# A helical minibinder on a response regulatory domain

The surface covered by the binder combined a helical face, part acidic and part hydrophobic, with a neighbouring loop rich in nonpolar side chains. It belonged to a response regulatory domain-containing protein from Alphaproteobacteria. All structures and binding outcomes here were computed, and none was checked by experiment.

Target sequence: MTELCRVLYVDDDPDLRSMAELALGTVGGLAVTLCADGAQAPMLARVSQAQMVLLDVVMPGLDGPGTLAALRADDFTASLPVLFVTAKDTDAERAELLALGAVGVITKPLDLMGMAAQVKAIWAGLPGE

Starting binder, 81 residues: DEDEDEDEDEDEVLFFKLMLKLLRRILARRGGPAEPVEEEMEELEEEIDNHKFEFSDLEKFAHKYLGDDEVERFFYLIFPQ

This is the structural model for those sequences.
């Protein structure tokens, strides 16, 4: 089992990107790469060697599902685990996001003190390679 | 464990410092006077380190520099209600 060290966080909201860097990086000790534009996510995931992508669902332009599809279409990022981040956490929305191939869903608002532990727990539960 | 009380104090210090860092980033993106904000934040960080800082001090600081809508948004980023 490889330890989680590097994550990509994709969200068009600069306040949420700042909060995610504090929660995952400062509190969680992860190397966080921030991405404002879903179209850039495959390139940034590749160059940062991200092990996991946290992906906002609603974004202008290329949204979360579109960004996931772009990640899956890129040979270098196709197998990366993806967590969706969403304000809506109904059973139906969760099921839809998981059906797209996400390994989990995180509900907004972001938990500054607890989010990193949640992400690490999801990582630890993934099938090993 | 005697260290549990110290760990809780250090978590509270970390939490307040992270809140000030988040506010600093929000204020920088919205413009406004940088020098007075930085000076006050240095004073508040010292109060946090000395355990003289309460949540009401954070609220006063946020309201001093942000409009009511922005303060509401800031606290929704942190406290799901």
């Amino acid at each position: 089992m490889t330890e989680l060290c590097r994550v990509l966080y994709v969200d068009d909201d600069p306040d949420l990107r700042s909060m995610a860097e504090l929660a995952l990086g400062t509190v969680g000790g992860l190397a966080v790469t921030l991405c404002a534009d879903g179209a850039q996510a495959p390139m940034l995931a590749r160059v940062s060697q991200a092990q996991m992508v946290l992906l906002d669902v609603v974004m202008p332009g290329l949204d979360g599902p579109g960004t996931l599809a772009a990640l899956r279409a890129d040979d270098f990022t196709a197998s990366l685990p993806v967590l969706f981040v969403t304000a809506k956490d109904t059973d139906a929305e969760r099921a839809e996001l998981l059906a797209l191939g996400a390994v989990g869903v995180i509900t907004k608002p972001l938990d500054l003190m607890g989010m990193a532990a949640q992400v690490k727990a999801i990582w630890a539960g993934l099938p090993g390679e | 464990d005697e260290d549990e009380d110290e760990d809780e104090d250090e978590d509270e210090v970390l939490f307040f410092k992270l809140m000030l860092k988040l506010l600093r980033r929000i204020l920088a993106r919205r413009g406004g006077p940088a020098e007075p904000v930085e000076e006050e934040m240095e004073e508040l960080e010292e109060e946090i380190d000395n355990h003289k800082f309460e949540f009401s001090d954070l609220e006063k600081f946020a309201h001093k520099y942000l409009g009511d809508d922005e303060v509401e948004r800031f606290f929704y980023l942190i406290f799901p209600q």

Binder helix 1 ran from target M113 past target L22 to target D15, while helix 4 met target D13, D15, L16 and M19. A script chose the substitutions, and each round was compared with the working design, the best one up to that point.

## 1. K21T

Once K21T was introduced, the binder was predicted to be neither tighter nor weaker. Threonine rested against target L22 as lysine had, and binder P80 lost touch with target P109. The starting sequence remained the working design.

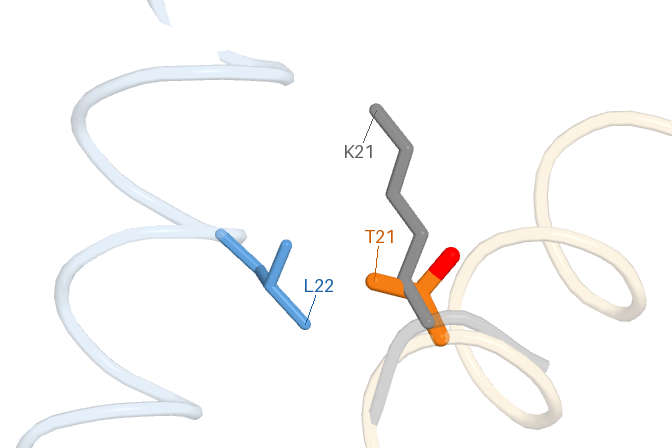
K21T beside target L22, with the old side chain in gray, the new one in orange and the target in blue. The close-ups each come from a single predicted structure, whose polar contacts are dashed; the description keeps to bonds found in a majority of the models.

## 2. K21E

With K21E, affinity was expected to increase, and the substitution was kept. Glutamate still lay against target L22, while binder L22, R25 and P80 each shed a contact, so the contacts did not explain the gain. Possibly glutamate, unlike lysine or threonine, steadied the helix by pairing with binder R25 one turn away.

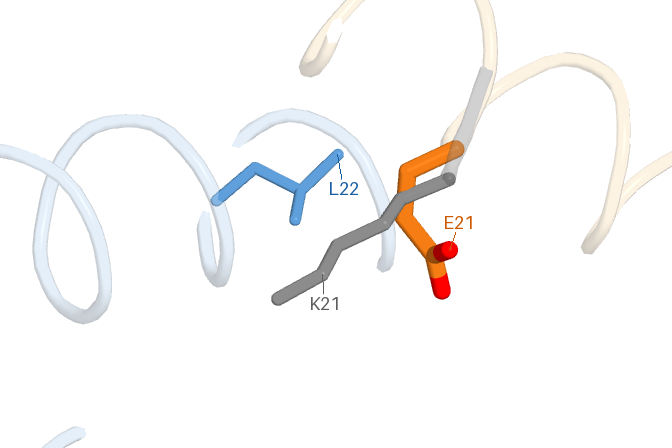
K21E beside target L22.

## 3. D11Y/I26M

The D11Y/I26M variant was judged inconsequential for predicted binding and was set aside. Tyrosine inherited the contact with target M113, and methionine the one with target D15, which binder L77 now also touched.

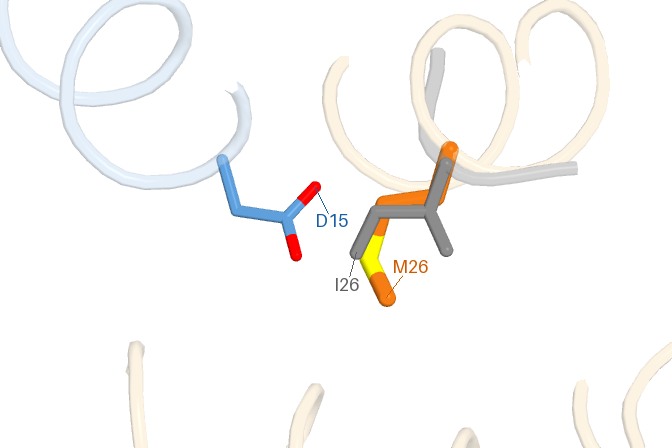
I26M beside target D15.

## 4. R25Q/R73Y

R25Q/R73Y was modelled as a worse binder and was discarded. Glutamine hydrogen-bonded to target S18, giving up arginine's salt bridge to target E21 and its contact with target L22. Tyrosine replaced the salt bridges to target D13 and D15 with a hydrogen bond to the first and packing against the second. Removing both positive charges from this acidic patch may have been the cost.

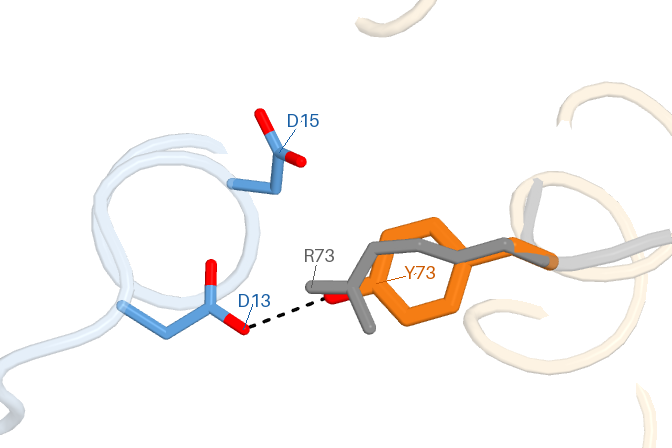
R73Y with target D13 and D15.

## 5. L22I

With L22I in place, predicted binding fell, so leucine stayed. It had lain against target S18 and M19, whereas isoleucine met target M19, L22 and L112, and binder R29 lost its hydrogen bond to target S18. Since both isomers are hydrophobic, the likely cause was isoleucine's branching next to the backbone, which alters packing and suits a helix less well.

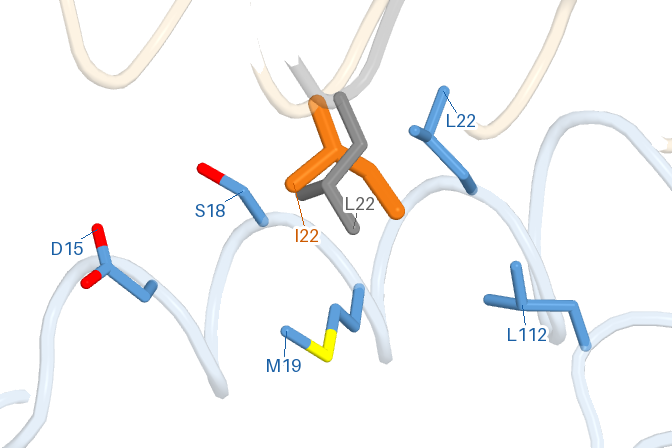
L22I among target D15, S18, M19, L22 and L112.

## 6. R25Q/I26M

Once R25Q/I26M was introduced, modelled binding was about as tight as before, and the pair was not retained. Glutamine again exchanged target E21 and L22 for S18, while methionine kept the contact with target D15. A new salt bridge from binder R30 to target D15 may have offset the one lost.

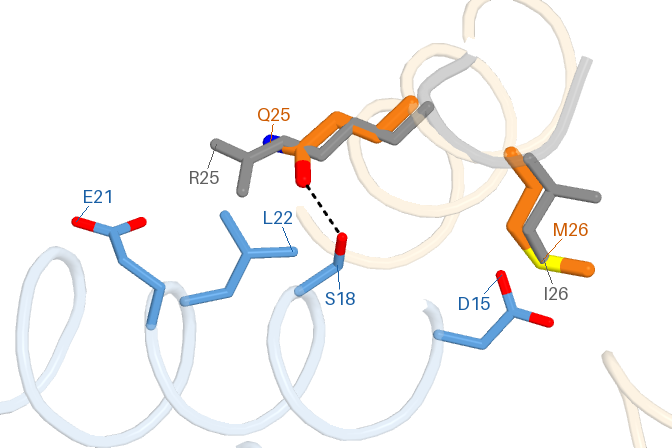
R25Q/I26M with target D15, S18, E21 and L22.

## 7. L14R/R73Y

In the case of L14R/R73Y, affinity was expected to decrease, and the working design stood. Position 14 left target M113 to hydrogen-bond with the backbone of target V27, and position 73 again traded its salt bridges for a hydrogen bond and packing. Binder L18 parted from target L22. Gains elsewhere, including binder R30's bridge to target D15, apparently did not compensate.

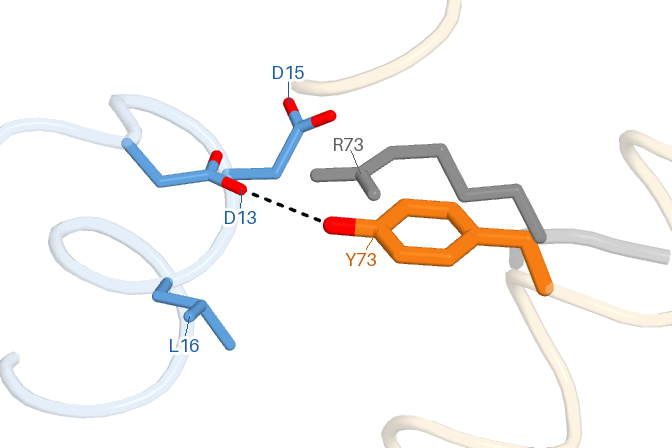
R73Y with target D13, D15 and L16.

## 8. L77M

For L77M, the computed verdict was neutral, and leucine was retained. The side chain's contact moved from target L16 to D15. Binder L22, R25 and P80 gained packing while binder R29 lost some, a rearrangement with no evident net benefit.

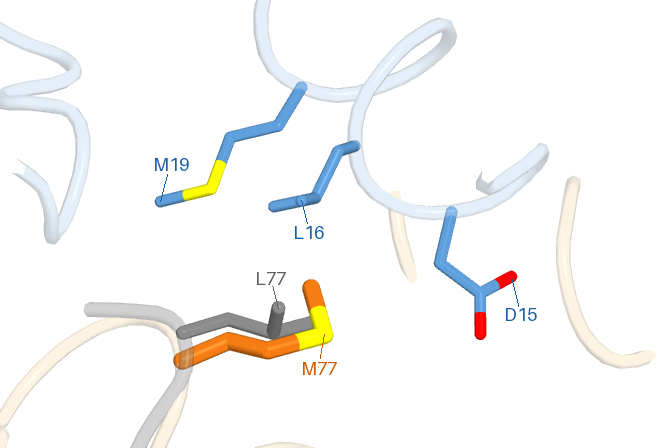
L77M with target D15, L16 and M19.

## 9. D11Y/F15E/I26M/R73Y

D11Y/F15E/I26M/R73Y was modelled as a better binder and became the working design. Positions 11 and 15 stayed against target M113, and position 26 against target D15. Binder Y73 hydrogen-bonded to target D13 and lay against both aspartates that arginine had bridged. Binder R30 formed a salt bridge to target D15, and binder L22 regained target L22. Only F15E was previously untried, but the benefit could equally have come from the combination.

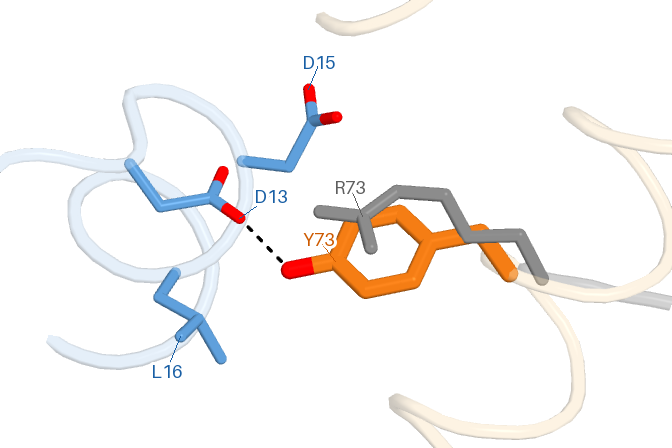
R73Y beside target D13, D15 and L16.

## 10. E15W/L22P/R25A/I78H

With E15W/L22P/R25A/I78H in place, predicted binding fell sharply, and the set was rejected. The binder could not be placed reliably, leaving no new contacts to interpret. Proline probably disrupted helix 1 where leucine had met target S18, M19 and L22, and alanine could not bridge to target E21, though no substitution was tested alone.

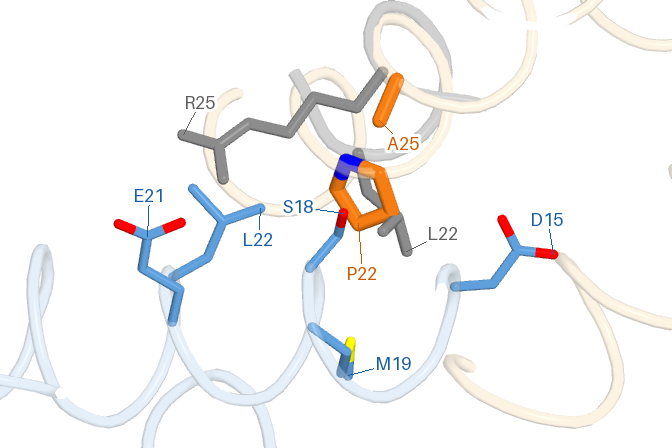
L22P/R25A laid onto the earlier design's pose, with target D15, S18, M19, E21 and L22.

## 11. E47K/E70D

Once E47K/E70D was introduced, the binder was predicted to be tighter, and both substitutions were carried forward. Neither position, in helices 2 and 4 respectively, touched the target consistently before or after, so the contacts offered no explanation.

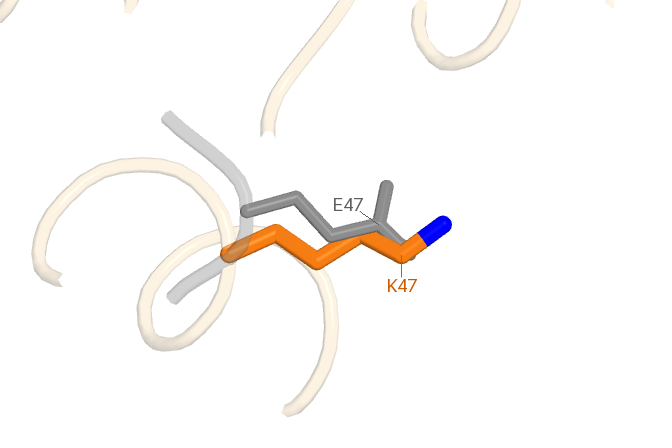
E47K, with no target residue near enough to be drawn.

## 12. D7E/G32A

With D7E/G32A, affinity was expected to increase, and the pair joined the working design. Neither the old nor the new residues made lasting contact with the target. An indirect effect was conceivable, since glutamate favors a helix more than aspartate does and alanine restricts a loop more than glycine.

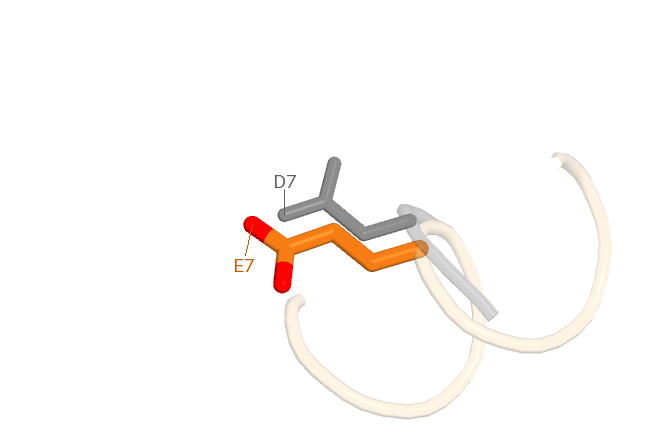
D7E, with no target residue within drawing range.

## 13. L14F/L18F/E21Q/Y76H

The L14F/L18F/E21Q/Y76H variant was judged severely detrimental to predicted binding and was dropped. No dependable bound arrangement emerged. Previously, binder L14 had touched target M113, binder L18 had nestled among target L22, T26 and V27, and binder E21 and Y76 had met target L22 and P109, respectively. The phenylalanines may have been too bulky, but the other substitutions could have shared the blame.

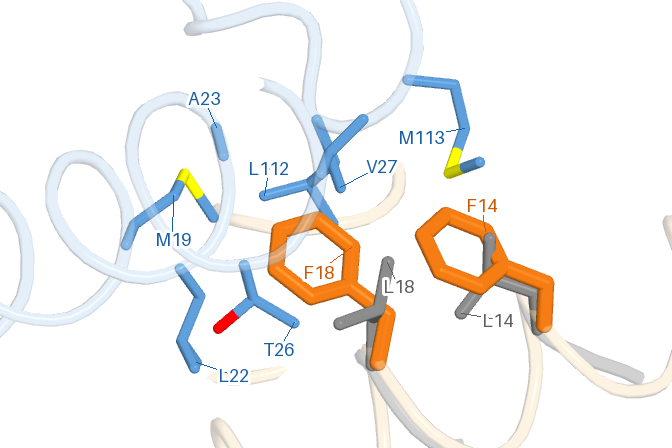
L14F/L18F with target M19, L22, A23, T26, V27, L112 and M113.

## 14. E15V/M26I

E15V/M26I was modelled as a much worse binder and was not kept. Position 15 still touched target M113 and position 26 still touched target D15, while binder Y73 ceased to pack against target D13. So small a change in contacts did not account for so large a loss.

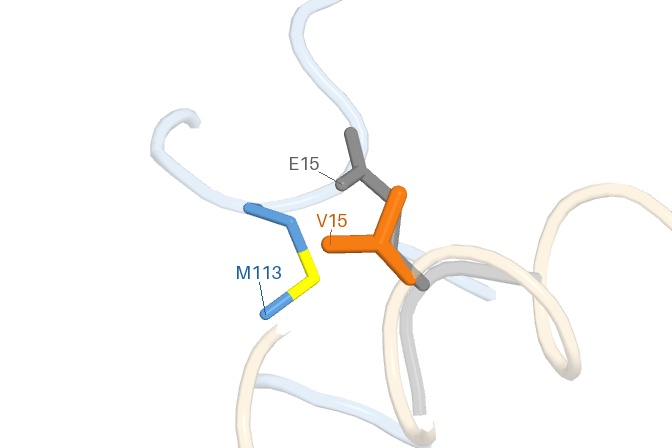
E15V beside target M113.

## 15. L14R/I48V

With L14R/I48V in place, predicted binding stayed about level, and the working design was unchanged. Arginine hydrogen-bonded to the backbone of target V27, as in round 7, but this time also preserved leucine's contact with target M113, perhaps explaining why it was tolerated. Position 48 had no regular target partner in either form.

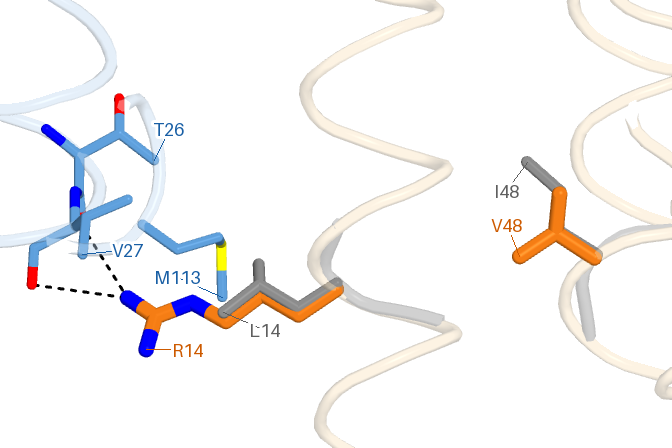
L14R/I48V with target T26, V27 and M113.

## 16. R25W/Y73L

Once R25W/Y73L was introduced, the binder was predicted to be far weaker, and the pair was discarded. Tryptophan lay against target S18 and E21 without arginine's salt bridge. Leucine kept tyrosine's contact with target D15 but lost D13, and binder L77 parted from target M19. Both substitutions put hydrophobic groups beside carboxylates that had had polar partners, a plausible source of the penalty.

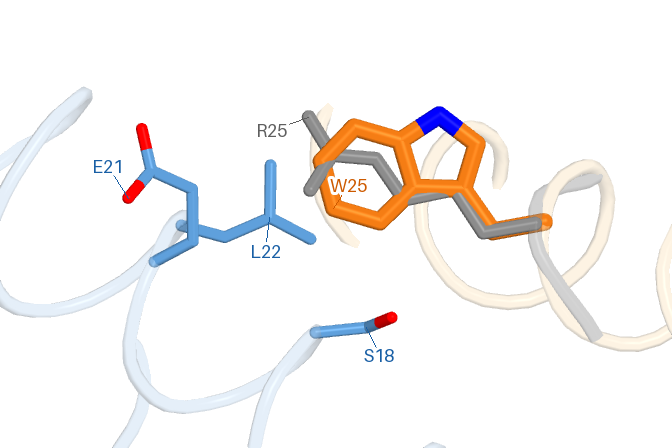
R25W with target S18, E21 and L22.

## 17. R29V/P80M

In the case of R29V/P80M, affinity was expected to hold roughly steady, and neither substitution was adopted. Valine still touched target P14 but lacked arginine's salt bridge to target D15 and its hydrogen bonds to target S18 and the P14 backbone. Methionine took proline's place against target P109. Either those polar bonds contributed little, or methionine made up for them.

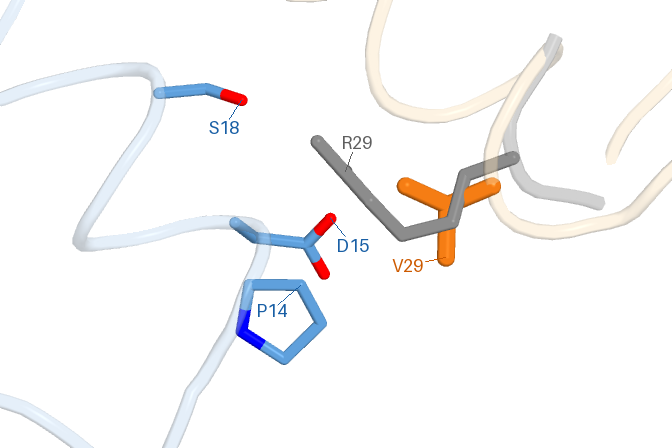
R29V with target P14, D15 and S18.

## The final design

The best design was the one reached in round 12, carrying D7E/D11Y/F15E/K21E/I26M/G32A/E47K/E70D/R73Y. Its predicted binding was far better than that of the start, and its interface was modelled with confidence.

Final sequence: DEDEDEEEDEYEVLEFKLMLELLRRMLARRGAPAEPVEEEMEELEEKIDNHKFEFSDLEKFAHKYLGDDDVEYFFYLIFPQ

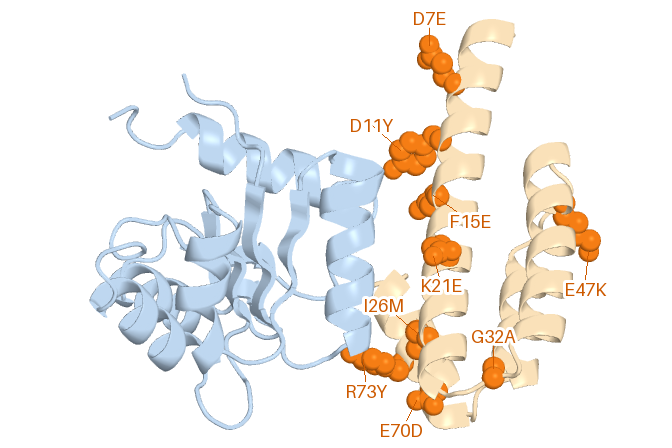
The final complex, with the target in pale blue, the binder in pale orange and side chains that differ from the start as orange spheres.

## What the target asked of a binder

The predictions favored leucines at binder positions 18 and 22, together covering target M19, L22, T26 and V27. Binder Y11, L14 and E15 gathered around target M113, binder L77 covered target L16 and M19, and binder Y76 and P80 met target P109. Glutamate was preferred to lysine at binder position 21, and some gains came from outside the interface.

Along the acidic patch, the predictions favored charged or hydrogen-bonding partners: binder R25 for target E21, binder R30 for target D15 and binder Y73 for target D13. Tyrosine there was part of an improvement only alongside binder Y11, E15 and M26. Binder R29, despite its many bonds, appeared replaceable in the one pairing tried.

The clearest single substitution to avoid was isoleucine at binder position 22. The largest predicted losses came from combinations, namely E15V/M26I and those that included proline within helix 1, phenylalanines at binder positions 14 and 18, or hydrophobic side chains at both 25 and 73.